Researcher: The target is a muconolactone isomerase domain-containing protein, with this sequence: MTRSNPTMLYLLDFQVEYGPDMTQKDLFSVWSKEAEAALNAKKAGVVVDLWKCVGERRVIAIVNVESPDILDQILFSLPIMKAMGQYVNVKVTSLRRYEDFANDVNQWLT

The starting binder is an antibody Fv: VH: EVQLVQSGAEVKKPGESLKISCKGSGYDFTDYFIGWVRQMPGKGLEWMGLIAPRNGKTEYSPSFQGQVTISADKSITTAYLQWSSLKASDTAMYYCARGDFLHPFRYDSWGQGTLVTVSS VL: DIVMTQTPLSSPVTLGQPASISCRSSQSFDGPAADLYFSWLQQRPGQPPRLLIYEVSNRFSGVPDRFSGSGAGTDFTLKISRVEAEDVGVYYCMQSLQPPATFGGGTKVEIK

Modelled complex:
Amino acid sequence: MTRSNPTMLYLLDFQVEYGPDMTQKDLFSVWSKEAEAALNAKKAGVVVDLWKCVGERRVIAIVNVESPDILDQILFSLPIMKAMGQYVNVKVTSLRRYEDFANDVNQWLT
Amino acid sequence: EVQLVQSGAEVKKPGESLKISCKGSGYDFTDYFIGWVRQMPGKGLEWMGLIAPRNGKTEYSPSFQGQVTISADKSITTAYLQWSSLKASDTAMYYCARGDFLHPFRYDSWGQGTLVTVSS
Amino acid sequence: DIVMTQTPLSSPVTLGQPASISCRSSQSFDGPAADLYFSWLQQRPGQPPRLLIYEVSNRFSGVPDRFSGSGAGTDFTLKISRVEAEDVGVYYCMQSLQPPATFGGGTKVEIK
Repeated sequence: MTRSNPTMLYLLDFQVEYGPDMTQKDLFSVWSKEAEAALNAKKAGVVVDLWKCVGERRVIAIVNVESPDILDQILFSLPIMKAMGQYVNVKVTSLRRYEDFANDVNQWLT
Repeated sequence: EVQLVQSGAEVKKPGESLKISCKGSGYDFTDYFIGWVRQMPGKGLEWMGLIAPRNGKTEYSPSFQGQVTISADKSITTAYLQWSSLKASDTAMYYCARGDFLHPFRYDSWGQGTLVTVSS
Repeated sequence: DIVMTQTPLSSPVTLGQPASISCRSSQSFDGPAADLYFSWLQQRPGQPPRLLIYEVSNRFSGVPDRFSGSGAGTDFTLKISRVEAEDVGVYYCMQSLQPPATFGGGTKVEIK
């Protein structure tokens, strides 16, 4: 029959710090690999969209994946997390589609 | 077990249409790109293009843009390669292969191939 | 398009002896992400290709440690330290640095 796993939306908020003795060139060397992986994930539809925060070492992404277990596997696989994960903080926020919440509100009023 | 199973060999005449398939199993189909590779008889490999089954986005080699159509139906975990009008020069072996969404050209599993023979 | 030029075209090798296959790119693989875009494939007679080496030097799962990859810039090498009968086939380098992805012309390894 139809083969489809439900997917879930997450907001990812990456804060990137320099490692010890790391120059900007060193950081951008790692980040170049990370950027390619992220853009491939966007092309594949796993990343809905992502943005580099202006003036900050920070990236916001919306991702659409099957579970928190899968999300953690993805995070562990990212080039920047492998190369310098202890200098990267990731905040993860589960999201619902606003339309679903709006529908719940209407049902609660009946 | 990860498998990519392709449709059987085809014998066609020039001008005929054709759609060949690649069915994936044993993995989450929407986590991988599907690429198509041509191997003409006695020749090397040629990359044709790829598709992201999750959203249907495609990328084609310029040599194949407009010559073939790549599509997918994620509900039956199947990718397709199709011609609207075959030429004798389309005679070749056609492989599908998968690359995960982080490494789209890391073709870690391949179909068995579909031989297409086009003769007048 | 990036042209990948393999040498030799054919490599007859005595069983148990080493083999070395070269791949030269028409464009240099520069920058920290460049290694992501270079692979080696093996195609045994009558079989589909299979992934052998990814990211220049990483052996894929199930690939024996007699296979090793190296290189940088425009020049890449696949080595087989001790050729076995099962290693007969055609070896292709592959780039995905720039669209379209392209393959080398292939190097046939055979026992002699």

Where do they meet?

Modeller: The target site includes a helical stretch from Ser29 to Ala44, the loop residues Gly45 and Val46, Asn64 through Glu66, and a largely hydrophobic surface from Ile70 to Pro79. Numbering is sequential along each chain, including VH and VL. All the structures and binding effects we discuss are computed, not measured.

Researcher: The first step changes VH alanine 52 and VH leucine 102, both to phenylalanine. What happens?

Modeller: Predicted binding is far weaker. In the starting design, Ala52 rests against target Ala44, and Leu102 against target Ala37. The rings may crowd these spots, but the variant has no reliable modelled pose, and neither replacement can be blamed alone.

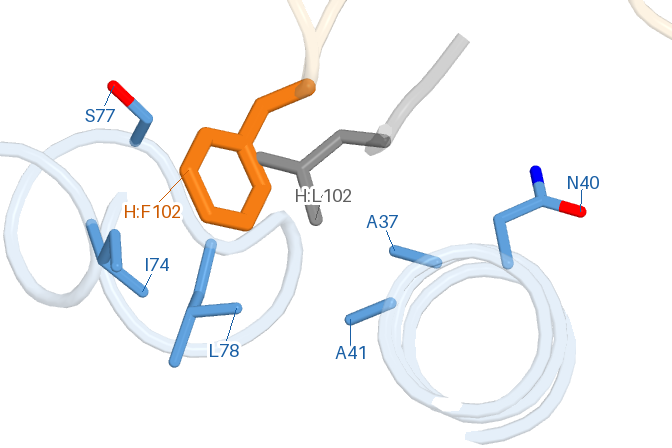
VH leucine 102 to phenylalanine near target Ala37 and Asn40, with the old side chain gray, the new one orange and target residues blue. The close-ups each come from a single predicted structure, whose polar contacts are dashed; only those that persist from model to model count as bonds in the text.

Researcher: What about VH arginine 54 to tyrosine with VL proline 32 to serine?

Modeller: This pair also makes predicted binding much weaker. Arg54 lies against target Gly45 and Val46, hydrogen-bonds to the Asn64 backbone and forms a salt bridge with Glu66. Pro32 contacts target Ser29 and Lys33. Either set of contacts could matter, as the new arrangement is uncertain.

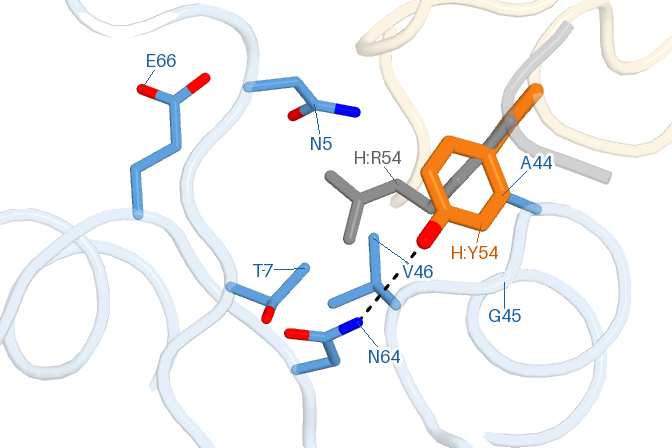
VH arginine 54 to tyrosine, with target Gly45, Val46, Asn64 and Glu66.

Researcher: And VH arginine 54 to lysine alone?

Modeller: Predicted binding is again far weaker, so positive charge alone seems insufficient. There is no dependable pose to inspect, but arginine's flat guanidinium group can pack and donate hydrogen bonds in ways that lysine's amine probably cannot match.

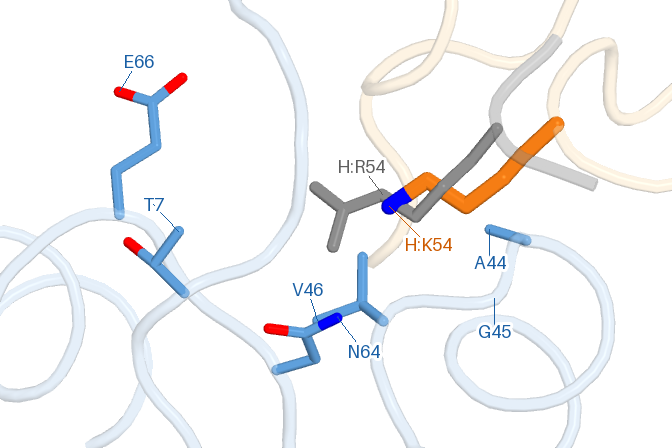
VH arginine 54 to lysine, beside target Asn64 and Glu66.

Researcher: Next come VH proline 104 to asparagine and VL leucine 36 to aspartate.

Modeller: Binding is predicted to be much weaker, leaving the start as the current lead. Pro104 sits against target Asn40, and Leu36 against target Lys33. Polar replacements may sacrifice that packing, and losing proline may loosen CDR-H3, though no trustworthy pose supports either idea.

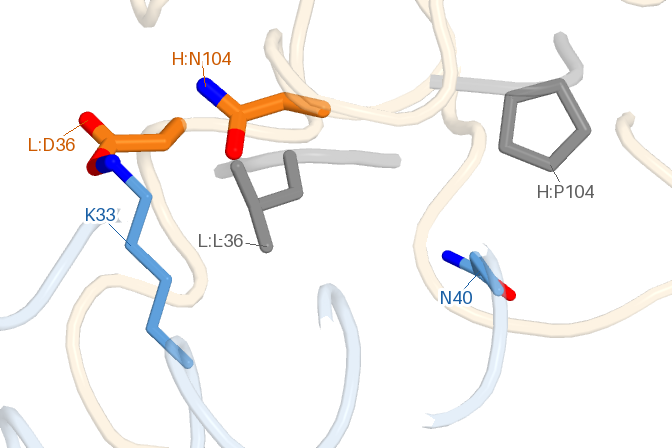
VL leucine 36 to aspartate and VH proline 104 to asparagine, with target Lys33 and Asn40.

Researcher: How does VH aspartate 31 to tyrosine fare?

Modeller: Predicted binding is far stronger, and this becomes the current lead. Asp31, in CDR-H1, holds a negative charge near target Glu66. Tyrosine instead hydrogen-bonds to that glutamate and lies against it and target Val46, Val65 and Ile70. Both relief of repulsion and added packing plausibly help.

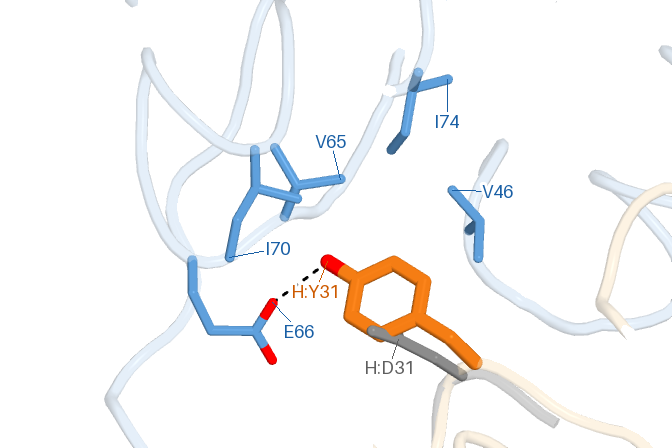
VH aspartate 31 to tyrosine, among target Val46, Val65, Glu66 and Ile70.

Researcher: From there, what about VH phenylalanine 33 to asparagine with VH arginine 54 to tyrosine?

Modeller: They give much weaker predicted binding. Asn33 loses the ring's contacts with target Lys43 and Ala44. Tyr54 still reaches target Gly45, Val46 and the Asn64 backbone, but cannot form the Glu66 salt bridge. Either loss could contribute, and new contacts elsewhere apparently do not compensate.

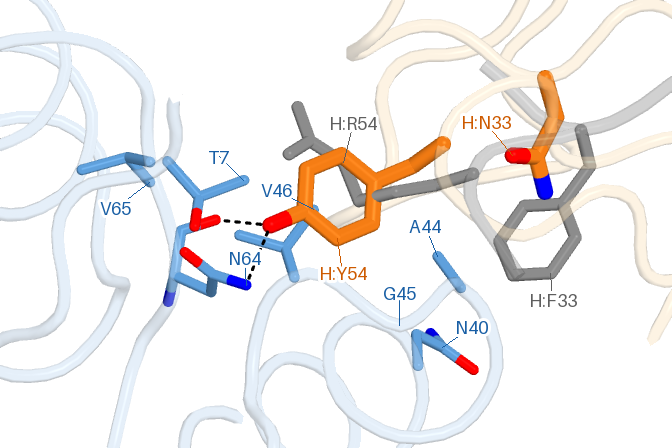
VH arginine 54 to tyrosine and phenylalanine 33 to asparagine, near target Ala44, Val46 and Asn64.

Researcher: What does VH asparagine 55 to isoleucine do?

Modeller: Predicted binding is about the same, so Asn55 stays. This CDR-H2 position trades a hydrogen bond to the target Lys43 backbone for packing against target Ala44 and Gly45, seemingly an even exchange.

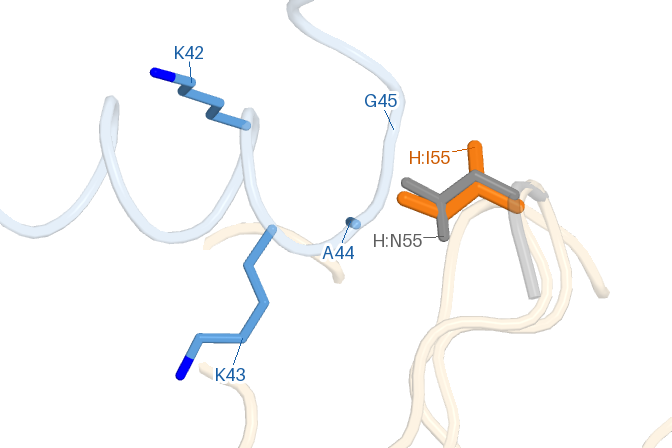
VH asparagine 55 to isoleucine, beside target Lys43, Ala44 and Gly45.

Researcher: The next step pairs VH phenylalanine 33 to tryptophan with VH phenylalanine 101 to leucine.

Modeller: Predicted binding is stronger, and both join the current lead. Trp33 still covers target Lys43 and Ala44. Leu101, in CDR-H3, keeps the contacts with target Ala41, Val46 and Ile74, though a backbone hydrogen bond to Ala41 disappears. Meanwhile, VH Tyr31 reaches target Ile74 and the Glu66 backbone, and VH Arg54 bonds to the target Gly45 backbone. The loops may settle more snugly, but neither replacement earns separate credit.

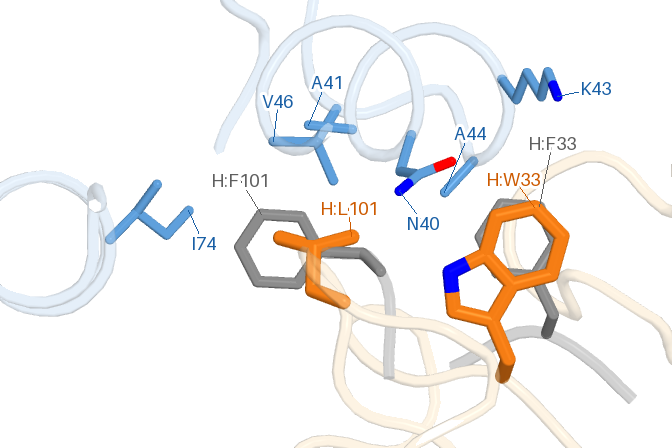
VH phenylalanine 101 to leucine and phenylalanine 33 to tryptophan, with target Ala41, Lys43, Ala44, Val46 and Ile74.

Researcher: And VH lysine 57 to aspartate with VH leucine 101 to phenylalanine?

Modeller: Modelled binding comes out weaker, although Asp57 adds a salt bridge with target Lys43. Phe101 touches the same residues as leucine, but VH Tyr31 loses its contacts with target Ile74 and the Glu66 backbone. That may mean leucine fits better, though position 57 could also be responsible.

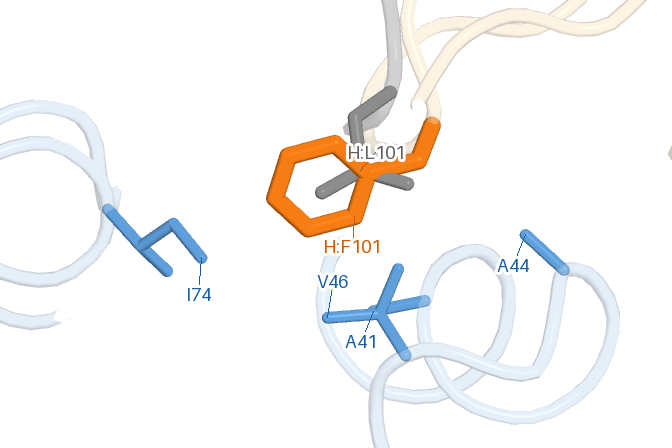
VH leucine 101 to phenylalanine, near target Ala41, Val46 and Ile74.

Researcher: What about VH histidine 103 to serine?

Modeller: Predicted binding hardly changes, and His103 stays. Histidine only grazes target Ala37, Asn40 and Pro79, while serine just brushes Asn40, so this side chain probably contributes little.

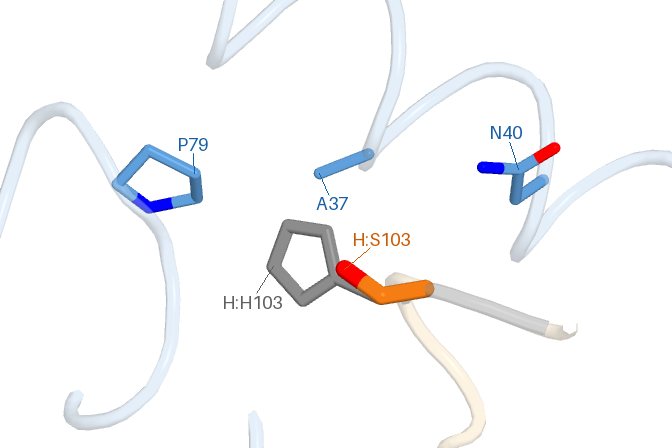
VH histidine 103 to serine, with target Ala37, Asn40 and Pro79.

Researcher: And VH leucine 101 to aspartate?

Modeller: Here predicted binding is far weaker. Packing against target Ala41, Val46 and Ile74 gives way to contact with Ala44 and a backbone hydrogen bond with Ala41. The binder shifts, and VH Arg54 loses its bond to target Gly45. This hydrophobic patch likely offers nothing to repay stripping water from a carboxylate.

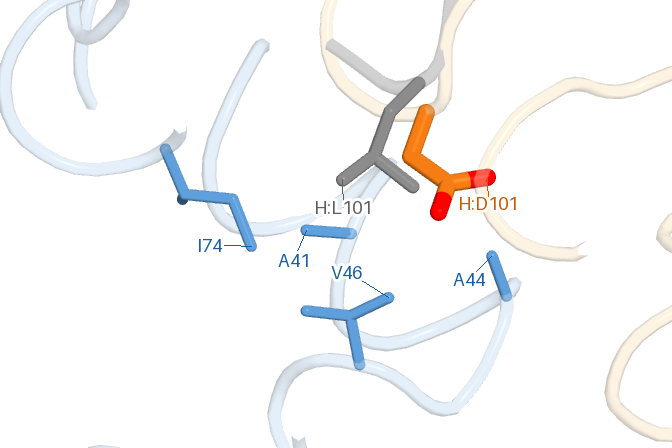
VH leucine 101 to aspartate, among target Ala41, Ala44, Val46 and Ile74.

Researcher: How does VH tyrosine 31 to leucine compare?

Modeller: Predicted binding is similar, and Tyr31 stays. Leucine keeps only the contact with target Ile70, losing both hydrogen bonds to target Glu66, so the contacts alone do not explain the tie. Perhaps tyrosine's advantage over aspartate comes mostly from placing an uncharged, hydrophobic group here.

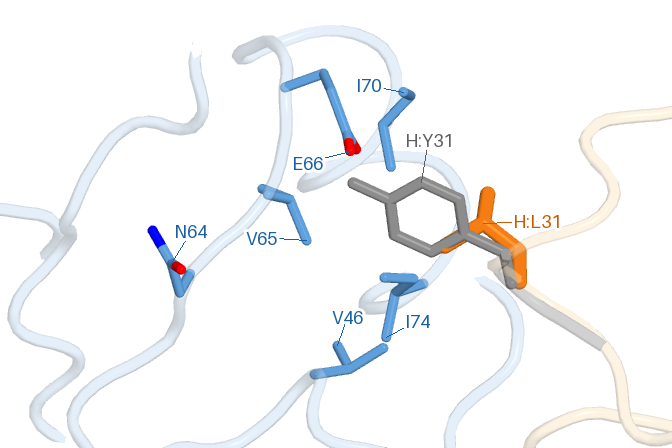
VH tyrosine 31 to leucine, near target Val46, Glu66 and Ile70.

Researcher: Next are VH aspartate 28 to leucine and VL tyrosine 37 to histidine.

Modeller: Together they make predicted binding stronger, and both are carried forward. Leu28 settles against target Ile70, which aspartate scarcely reaches. His37, in CDR-L1, retains a hydrogen bond to target Glu36 without tyrosine's packing. The added hydrophobic contact is a plausible reason, but no variant isolates it.

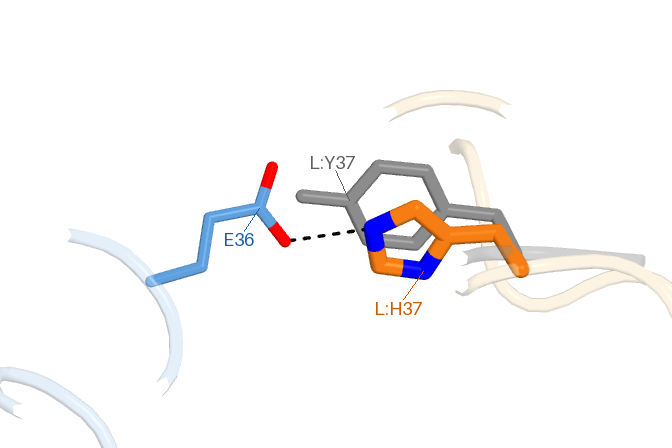
VL tyrosine 37 to histidine, beside target Glu36.

Researcher: What follows from VH tryptophan 33 to phenylalanine with VH lysine 57 to tryptophan?

Modeller: Predicted binding is essentially unchanged, as is the current lead. Either ring at position 33 covers target Lys43 and Ala44, and Trp57 touches target Lys43 as lysine does. Both replacements seem tolerated, unless opposing effects cancel.

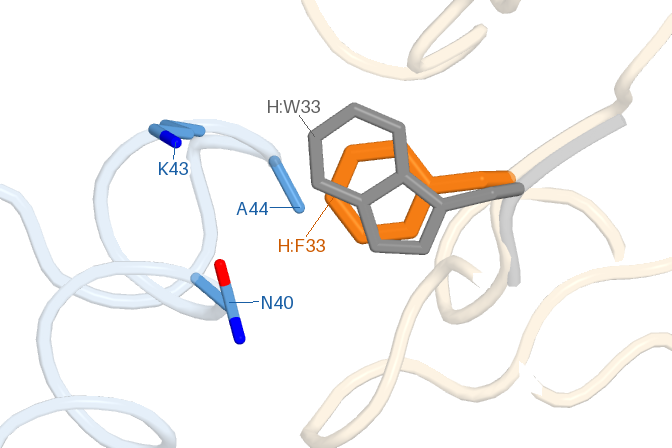
VH tryptophan 33 to phenylalanine, with target Asn40, Lys43 and Ala44.

Researcher: And VL aspartate 30 to glutamate with VL phenylalanine 38 to leucine?

Modeller: Binding is predicted to stay about level, and neither is kept. That fits two positions with no lasting target contact before or after.

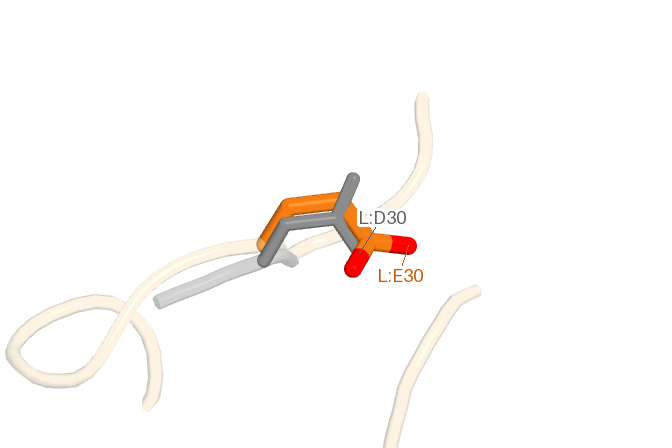
VL aspartate 30 to glutamate, with no target residue close enough to draw.

Researcher: What about VH leucine 102 to tryptophan with VL histidine 37 to arginine?

Modeller: Predicted binding is weaker. Trp102 keeps leucine's contacts with target Ala37, Asn40, Ser77 and Leu78, adding Ala41, Ile74 and a hydrogen bond to Ser77. Arg37 forms a salt bridge with target Glu36. However, VH Leu101 loses target Ile74. Tryptophan may be displacing its neighbour, though arginine's effect cannot be separated.

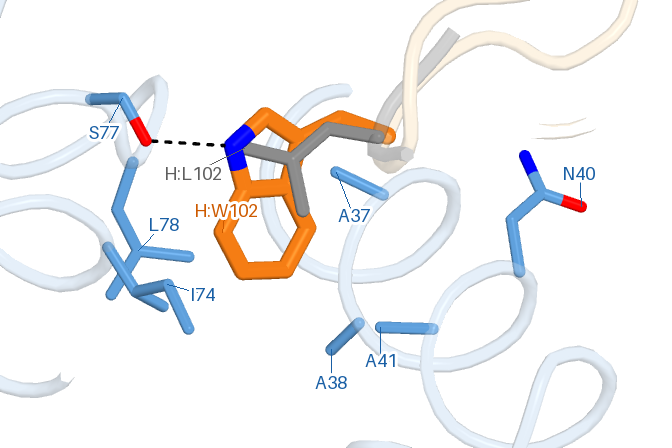
VH leucine 102 to tryptophan, among target Ala37, Ile74, Ser77 and Leu78.

Researcher: And VH tyrosine 31 to lysine with VH arginine 54 to threonine?

Modeller: The pair has weaker predicted binding. Lys31 exchanges tyrosine's contacts for a hydrogen bond to target Gln73. Thr54 only skims the target, losing the backbone bonds and the salt bridge. VH Thr30 gains a hydrogen bond to target Glu66, apparently too little to compensate.

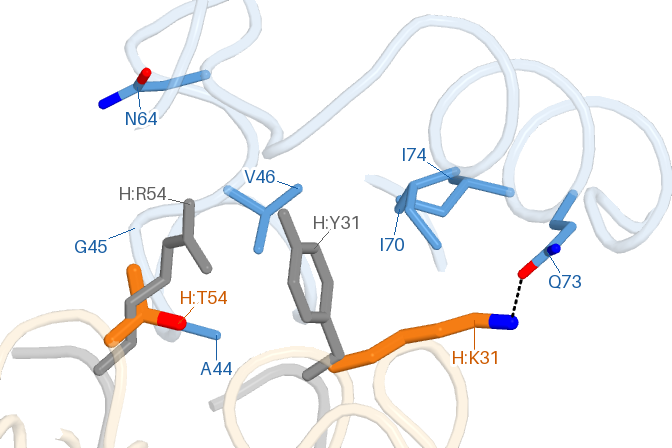
VH tyrosine 31 to lysine and arginine 54 to threonine, near target Gly45, Val46, Ile70 and Gln73.

Researcher: Which design ranks highest overall?

Modeller: The one carrying VH Leu28, Tyr31, Trp33 and Leu101 with VL His37. Its predicted binding is far stronger than the start's, and its interface is modelled with confidence. Its sequence is: VH: EVQLVQSGAEVKKPGESLKISCKGSGYLFTYYWIGWVRQMPGKGLEWMGLIAPRNGKTEYSPSFQGQVTISADKSITTAYLQWSSLKASDTAMYYCARGDLLHPFRYDSWGQGTLVTVSS VL: DIVMTQTPLSSPVTLGQPASISCRSSQSFDGPAADLHFSWLQQRPGQPPRLLIYEVSNRFSGVPDRFSGSGAGTDFTLKISRVEAEDVGVYYCMQSLQPPATFGGGTKVEIK

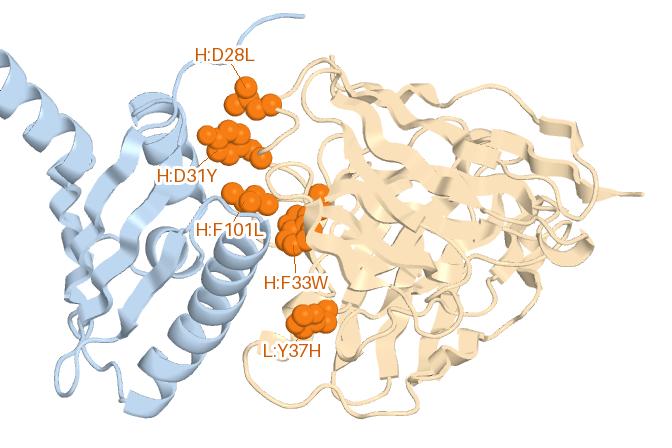
The whole final complex, with the target pale blue, the binder pale orange and side chains that differ from the start as orange spheres.

Researcher: So what does this target want from a binder?

Modeller: The predictions favor arginine at VH 54, linking the target backbone at Gly45 and Asn64 with Glu66. They favor an uncharged, hydrophobic side chain at VH 31, tyrosine or leucine, against target Ile70, and leucine at VH 101 on target Ala41, Val46 and Ile74.

Paired replacements give less certain support to an aromatic ring at VH 33 over target Lys43 and Ala44, leucines at VH 28 and 102, and a hydrogen-bonding residue such as histidine at VL 37 facing target Glu36. The same caution applies to keeping VH Ala52, VH Pro104 and VL Leu36.

The predictions argue against aspartate at VH 31 or 101, and against replacing VH Arg54, even with lysine. Extra bulk or another salt bridge does not ensure stronger predicted binding, especially when neighbouring residues lose their packing.